# Nanobody variants against a Carnobacterium Gp15 family bacteriophage protein

Target sequence: MLSLAYQTENEIEINDKKYVVDMSYDNIIRLFDLLEDTTIDDLNKIFIGMKMLLDCNVLEKDKTCDMEMLVAAFLTIKTEFIIDKGNGESLLDLQGNPMPQPKSKELYSLNHDADYIYASFVQAYGIDLIEVQGELDWRKFNALLQGLPSDTRFKEVVDIRQRPFATGKGSQKENKNLRDLKNMYALPGHNVEEGE

Starting nanobody, numbered sequentially: QVQLAESGGGLVQPGGSLRLSCSASGGLDNIYYMGWYRQAPGKQRELVASILLIYEGRTNYADSVKGRFTISRDNVEKRVYLEMNNLKPEDTAVYYCNAYLRGRHYWGQGTQVTVSS

Structure prediction before any mutation:
Amino acid sequence: MLSLAYQTENEIEINDKKYVVDMSYDNIIRLFDLLEDTTIDDLNKIFIGMKMLLDCNVLEKDKTCDMEMLVAAFLTIKTEFIIDKGNGESLLDLQGNPMPQPKSKELYSLNHDADYIYASFVQAYGIDLIEVQGELDWRKFNALLQGLPSDTRFKEVVDIRQRPFATGKGSQKENKNLRDLKNMYALPGHNVEEGE
Amino acid sequence: QVQLAESGGGLVQPGGSLRLSCSASGGLDNIYYMGWYRQAPGKQRELVASILLIYEGRTNYADSVKGRFTISRDNVEKRVYLEMNNLKPEDTAVYYCNAYLRGRHYWGQGTQVTVSS
Repeated sequence: MLSLAYQTENEIEINDKKYVVDMSYDNIIRLFDLLEDTTIDDLNKIFIGMKMLLDCNVLEKDKTCDMEMLVAAFLTIKTEFIIDKGNGESLLDLQGNPMPQPKSKELYSLNHDADYIYASFVQAYGIDLIEVQGELDWRKFNALLQGLPSDTRFKEVVDIRQRPFATGKGSQKENKNLRDLKNMYALPGHNVEEGE
Repeated sequence: QVQLAESGGGLVQPGGSLRLSCSASGGLDNIYYMGWYRQAPGKQRELVASILLIYEGRTNYADSVKGRFTISRDNVEKRVYLEMNNLKPEDTAVYYCNAYLRGRHYWGQGTQVTVSS
């Protein structure tokens, strides 16, 4: 949620007290790892996540703050600071029911593609991502990631994953080569399908 | 980096008891969460019990051990324990201490628990 007009917000208010949120890109990647961890239950994810984001135990620091407030604050940070809210349309039919929406195919993984992303940031921006851990804001990192030029390694890999197979006569060799590349760069648990 | 040391494993008859212990380099103060996992030969590593260290000691247990195992912390000794009672042959496994800190899991070397006649 970058703004060119206003400074990026890094503060949240909980029970009339302000807390600084660690929005560094590497901390947010670690938060995603927490949220995807199937060995940790959802309530513990909130406790741990808030400790990672605020570097404090809010419920010990403010005895009048309750769990409901902590959960609400966690959700606010996720929705307002971390999740990129697209211009999603509310797609309803004439009876007011949600219309089916196509699921987005996962095209990259911040952990699995880390080498491609690192090399691409050096190539395109002269940024060493390891040197800016704890410093580069997640929202800036994400904007730079999406804005990587098409001739960077990361964008080449993403293009291979999403490129559709050709149709028409004489496309069999081209499609075989593309299938081999898609297999080479496939994310874990993803299958290469004809016509994808 | 966190280094974990387990102790308390061994051989025990069915129905017996064992107490596993885990310590962390630098103590427990900076660890968000600790747990015990186990892995039997040919099986996947599974969560046995966990305790949240940054709040009031909220605990979780695998269904297979509820009522028989108890995870706890000792703030004086800076240790996490797993009390295992009414042990069964299917509890036979290598037990690993786990700590979670800043997005990463740290593991001990494991301690063998064998429940056999």

Every structure and binding verdict here comes from computational prediction, not measurement.

## Tyr32→Trp/Tyr100→Ser

The binder's Tyr32 (CDR1) rests against target Ile48, Lys51 and Met52, and its Tyr100 (CDR3) against target Leu34, Ile40 and Ile48. What does Tyr32→Trp/Tyr100→Ser do?

Prediction: A large predicted loss against the starting design. No reliable complex emerges, perhaps because serine leaves a hydrophobic patch uncovered or tryptophan fits poorly.

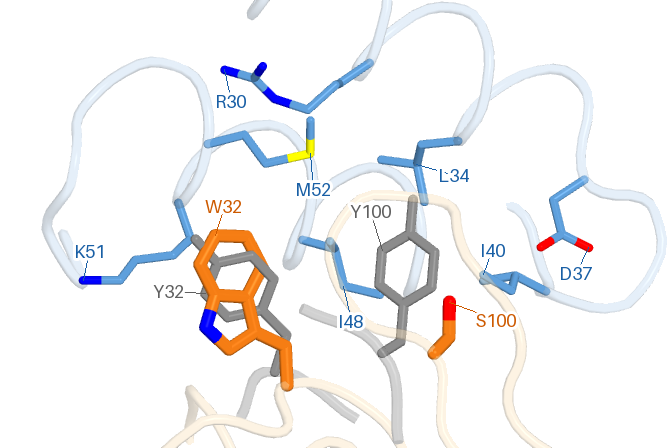
Tyr32→Trp/Tyr100→Ser near target Leu34, Ile48 and Lys51, with old side chains gray, new ones orange and target residues blue. Throughout, dashed lines are the polar contacts of just the one model drawn; the description keeps to bonds found in a majority of the models.

## Tyr32→Ser/Gly103→Leu

Binder Gly103 (CDR3) only grazes target Arg30, while Tyr32 covers target Ile48, Lys51 and Met52. How does Tyr32→Ser/Gly103→Leu fare?

Prediction: Predicted affinity falls sharply. The nanobody docks differently, with its Leu103 against target Ile12, Thr76, Ile77, Glu80 and Phe81. Serine may offer the original site too little, while leucine finds another hydrophobic surface.

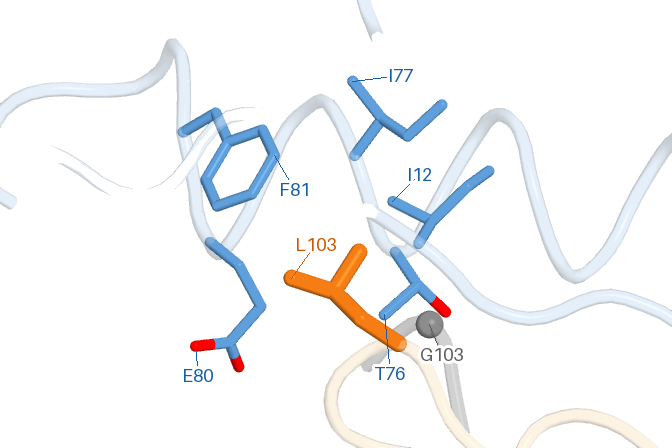
Gly103→Leu near target Ile12, Ile77 and Phe81, with the old binder laid onto the new pose.

## Tyr32→Asp/Gly103→Asn

What if the same positions, beside target Lys51 and Arg30 respectively, receive Tyr32→Asp/Gly103→Asn?

Prediction: The variant is predicted to bind better and becomes the running best. Asp32 keeps contact with target Ile48 and forms a salt bridge with Lys51. Binder Asn103 lies against target Arg30 and hydrogen-bonds to its backbone. Either polar pairing could explain the gain.

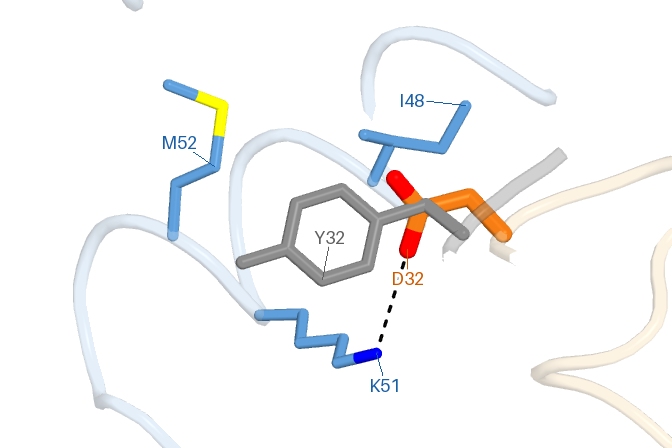
Tyr32→Asp beside target Ile48, Lys51 and Met52.

## Tyr33→Phe/His105→Asn

Binder Tyr33 (CDR1) touches target Ile40 and Ile48. Binder His105 (CDR3) also touches Ile40 and hydrogen-bonds to target Asp37 and Thr39. What follows from Tyr33→Phe/His105→Asn?

Prediction: The pair is predicted to destabilize the complex greatly. Phe33 keeps its packing, and Asn105 keeps the hydrogen bonds but leaves Ile40. These modest shifts do not explain so large a loss.

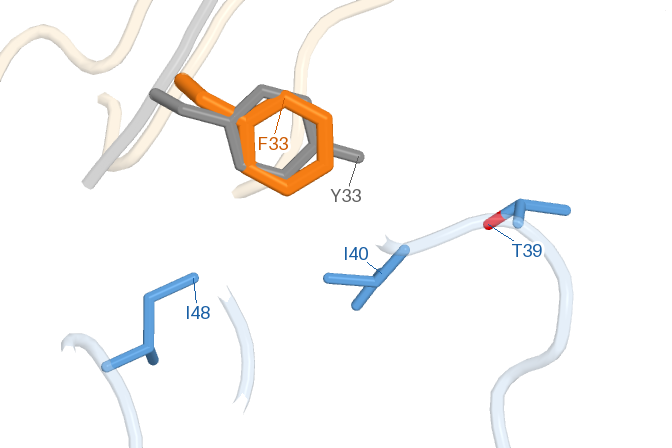
Tyr33→Phe beside target Thr39, Ile40 and Ile48.

## Ile54→Val/Tyr55→Gln

In CDR2, Ile54 contacts target Phe47, Ile48 and Lys51, with a backbone hydrogen bond to Asn57. Its neighbor Tyr55 meets target Leu59 and Met67. How does Ile54→Val/Tyr55→Gln compare?

Prediction: Predicted affinity falls. Val54 no longer reaches target Ile48, while Gln55 leaves Met67, touches Phe47 and Leu59, and hydrogen-bonds to Asn57. That bond may not repay the lost hydrophobic surface.

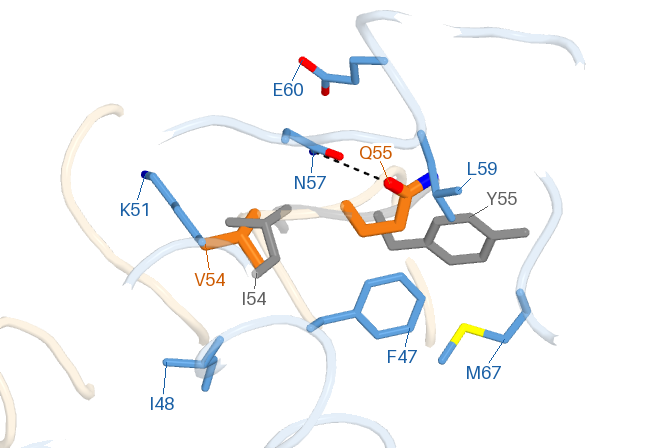
Ile54→Val/Tyr55→Gln near target Phe47, Ile48, Asn57 and Leu59.

## Tyr33→Phe/Tyr55→Ser/Tyr100→Val

Between them, these binder tyrosines cover target Leu34, Ile40, Ile48, Leu59 and Met67. What happens with Tyr33→Phe/Tyr55→Ser/Tyr100→Val?

Prediction: The combination is predicted to be strongly deleterious. The nanobody cannot be placed with confidence, plausibly because serine and valine cover much less surface than the rings they replace.

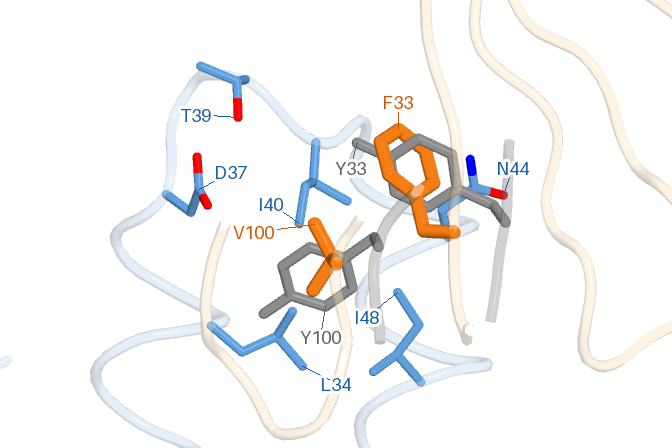
Tyr33→Phe/Tyr100→Val near target Leu34, Ile40 and Ile48.

## Arg58→Tyr/Asn103→Gly

Binder Arg58 (CDR2) forms a salt bridge with target Asp41, touches Leu43 and hydrogen-bonds to Asn44. Binder Asn103 holds target Arg30. What does Arg58→Tyr/Asn103→Gly bring?

Prediction: A predicted loss. Tyr58 rests on Leu43 and Asn44 without the salt bridge or hydrogen bond, and Gly103 makes no lasting contact. Missing polar links at either position could be responsible.

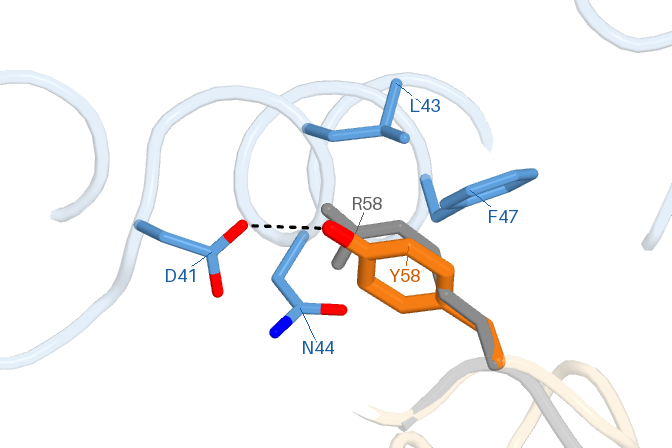
Arg58→Tyr beside target Asp41, Leu43 and Asn44.

## Ile54→Val/Tyr100→Arg

Binder Ile54 and Tyr100 both lean on target Ile48, among other residues. How does Ile54→Val/Tyr100→Arg perform?

Prediction: It is predicted to bind far worse. Arg100 gains a salt bridge with target Asp37 but leaves Ile48, Val54 only brushes the target, and binder Asp32 loses its salt bridge. The new charge pair seems a poor trade for hydrophobic packing.

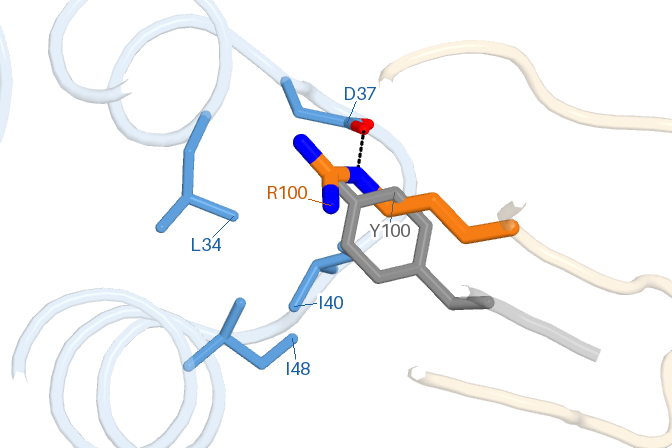
Tyr100→Arg among target Leu34, Asp37, Ile40 and Ile48.

## Ile54→Val/His105→Tyr

Binder Ile54 sits against target Phe47, Ile48 and Lys51, and binder His105 against target Asp37, Thr39 and Ile40. What comes of Ile54→Val/His105→Tyr?

Prediction: Predicted affinity falls steeply. Val54 loses Phe47 and Ile48, while Tyr105 keeps the hydrogen bonds but lies against Asp37 instead of Ile40. Both changes may weaken hydrophobic contact.

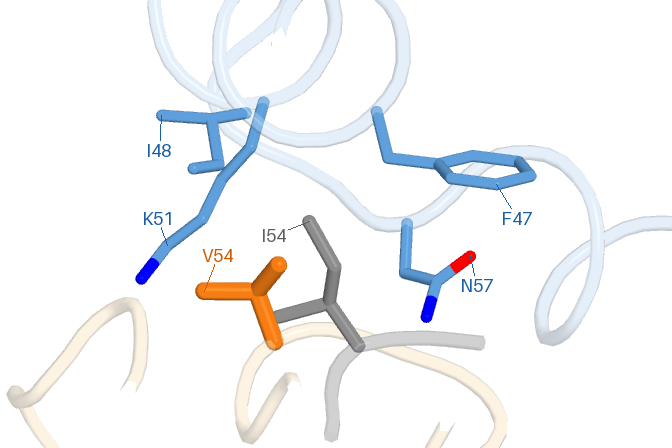
Ile54→Val beside target Phe47, Ile48, Lys51 and Asn57.

## Tyr55→Met/Tyr100→Asn

Binder Tyr55 covers target Leu59 and Met67, and binder Tyr100 the patch around target Ile40. What is the effect of Tyr55→Met/Tyr100→Asn?

Prediction: A large predicted loss, with no dependable binding geometry. Small, polar asparagine probably suits that patch poorly, though methionine may contribute too.

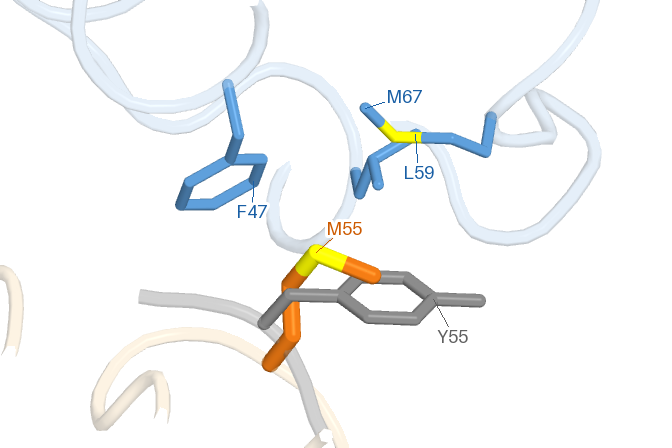
Tyr55→Met near target Phe47, Leu59 and Met67.

## Leu52→Phe/Arg58→Asn

Binder Leu52 (CDR2) nestles against target Asn44 and Phe47, while Arg58 pairs with target Asp41. How does Leu52→Phe/Arg58→Asn fare?

Prediction: These changes are predicted to destabilize the complex severely. Its arrangement becomes uncertain. Phenylalanine may crowd the site, and neutral asparagine cannot form the salt bridge.

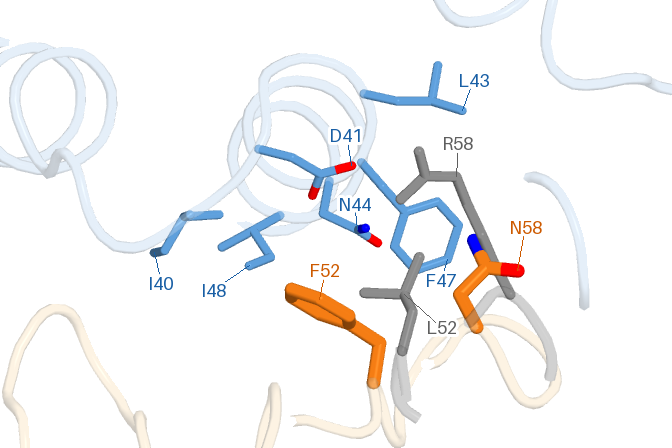
Leu52→Phe/Arg58→Asn near target Asp41, Asn44 and Phe47.

## Tyr33→Phe/Leu101→Arg

Binder Tyr33 touches target Ile40 and Ile48, whereas Leu101 (CDR3) has no regular partner. What does Tyr33→Phe/Leu101→Arg do?

Prediction: Predicted affinity rises, and both changes join the running best. Phe33 keeps the same partners, Arg101 finds none, and binder His105 slips off target Ile40. The contacts do not explain the gain.

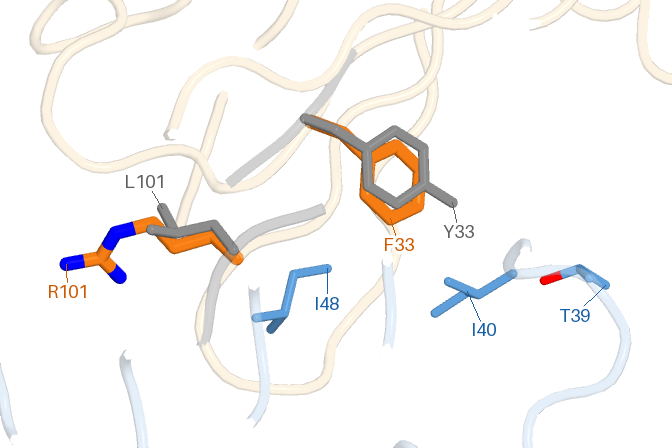
Tyr33→Phe/Leu101→Arg with target Thr39, Ile40 and Ile48.

## Tyr100→Met/His105→Ala

Binder Tyr100 still covers target Leu34, Ile40 and Ile48, and His105 hydrogen-bonds to target Asp37. What about Tyr100→Met/His105→Ala?

Prediction: The variant is predicted to bind much worse, and its placement is unreliable. Alanine cannot supply the side-chain hydrogen bond, and flexible methionine may be a poor substitute for a ring.

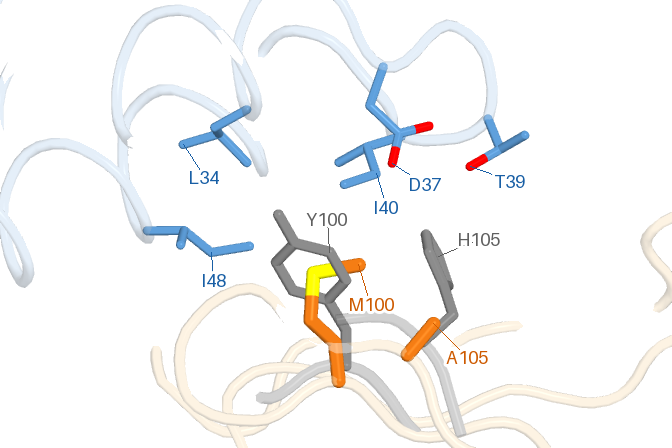
Tyr100→Met/His105→Ala laid onto the earlier design's pose, near target Leu34, Asp37 and Ile40.

## Leu52→Lys/Tyr100→Phe

With binder Leu52 on target Asn44 and Phe47, and Tyr100 on its hydrophobic patch, what follows from Leu52→Lys/Tyr100→Phe?

Prediction: The pair is predicted to be highly deleterious. No convincing complex forms. Burying lysine's charge may be costly, but losing the tyrosine hydroxyl could also matter.

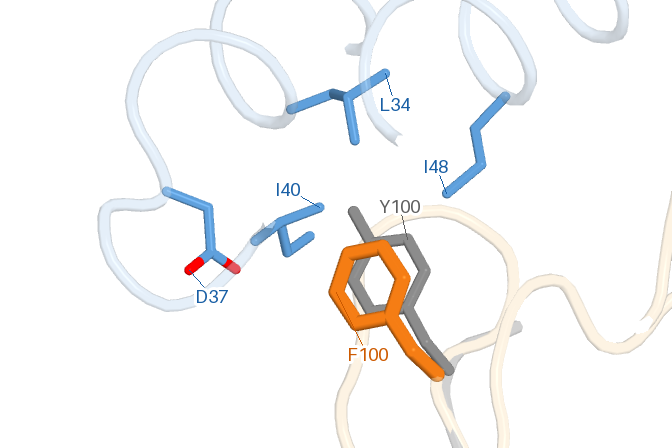
Tyr100→Phe laid onto the earlier design's pose, near target Leu34, Asp37, Ile40 and Ile48.

## Asn30→Asp/Phe33→Leu/Gly57→Asp

Binder Asn30 (CDR1) and Gly57 (CDR2) lack lasting contacts, while Phe33 touches target Ile40 and Ile48. How does Asn30→Asp/Phe33→Leu/Gly57→Asp compare?

Prediction: A predicted gain makes this the running best. Leu33 keeps only Ile40, and neither aspartate engages the target steadily. Elsewhere in the binder, Leu52 reaches target Ile48, framework Asn60 hydrogen-bonds to target Asp41, and Asn103 meets target Met52. The interface may settle more snugly, though no single change can be credited.

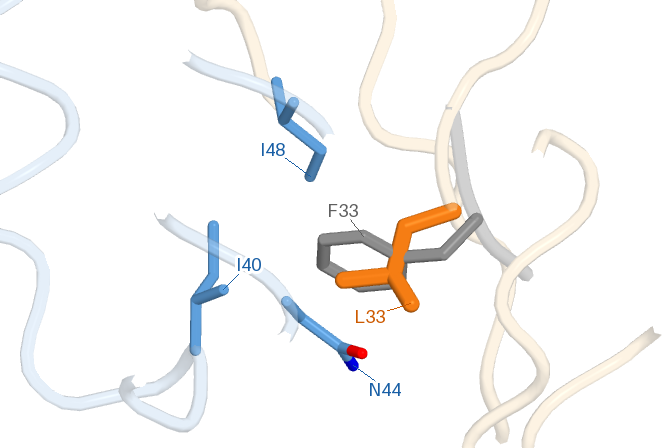
Phe33→Leu beside target Ile40, Asn44 and Ile48.

## Asp32→Asn/Leu33→Arg/Leu52→Tyr

In the binder, Asp32 pairs with target Lys51, Leu33 touches target Ile40, and Leu52 meets target Asn44, Phe47 and Ile48. What happens with Asp32→Asn/Leu33→Arg/Leu52→Tyr?

Prediction: Predicted affinity falls sharply. Asn32 lacks the salt bridge, Arg33 merely skims target Thr39, and Tyr52 shifts toward target Ile40 and Asp41. Binder Arg58 loses its salt bridge too, suggesting that added bulk and altered charge disturb the wider interface.

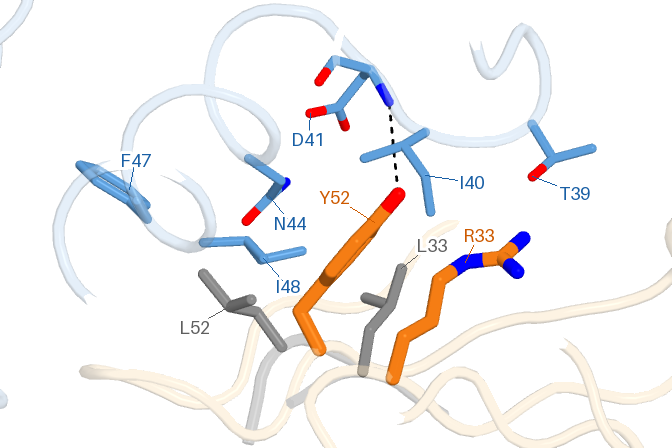
Leu33→Arg/Leu52→Tyr near target Thr39, Ile40, Asp41 and Asn44.

## What does this target want from a binder?

The best design carries Asn30→Asp/Tyr32→Asp/Tyr33→Leu/Gly57→Asp/Leu101→Arg/Gly103→Asn. It is predicted to bind far better than the start, with a confidently modelled interface.

Its sequence: QVQLAESGGGLVQPGGSLRLSCSASGGLDDIDLMGWYRQAPGKQRELVASILLIYEDRTNYADSVKGRFTISRDNVEKRVYLEMNNLKPEDTAVYYCNAYRRNRHYWGQGTQVTVSS

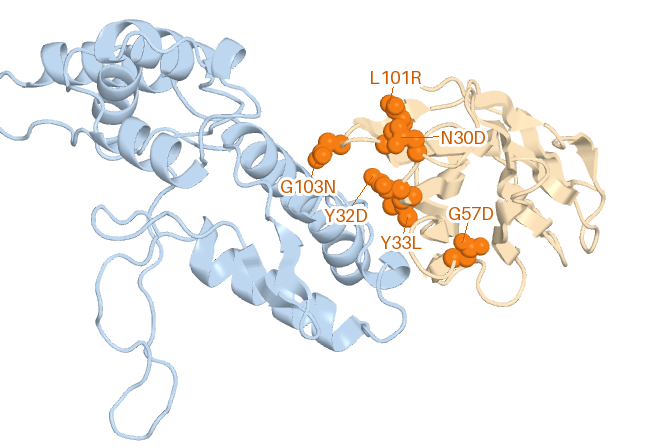
The whole final complex, with the target pale blue, the binder pale orange and side chains that differ from the start as orange spheres.

The predictions favor hydrophobic cover over target Leu34, Ile40, Phe47, Ile48 and Leu59. The binder supplies it through aromatic Tyr55 and Tyr100 and aliphatic Leu33, Leu52 and Ile54.

Around that core, they favor matched polar side chains on the binder: acidic Asp32 for target Lys51, basic Arg58 and neutral Asn60 for target Asp41, Asn103 for the backbone of target Arg30, and His105 for target Asp37.

They disfavor variants that replace binder Tyr55, Arg58, Tyr100 or His105, shorten Ile54, or put an aromatic or positively charged side chain at position 52. Because every variant combines changes, these preferences for individual positions remain inferences.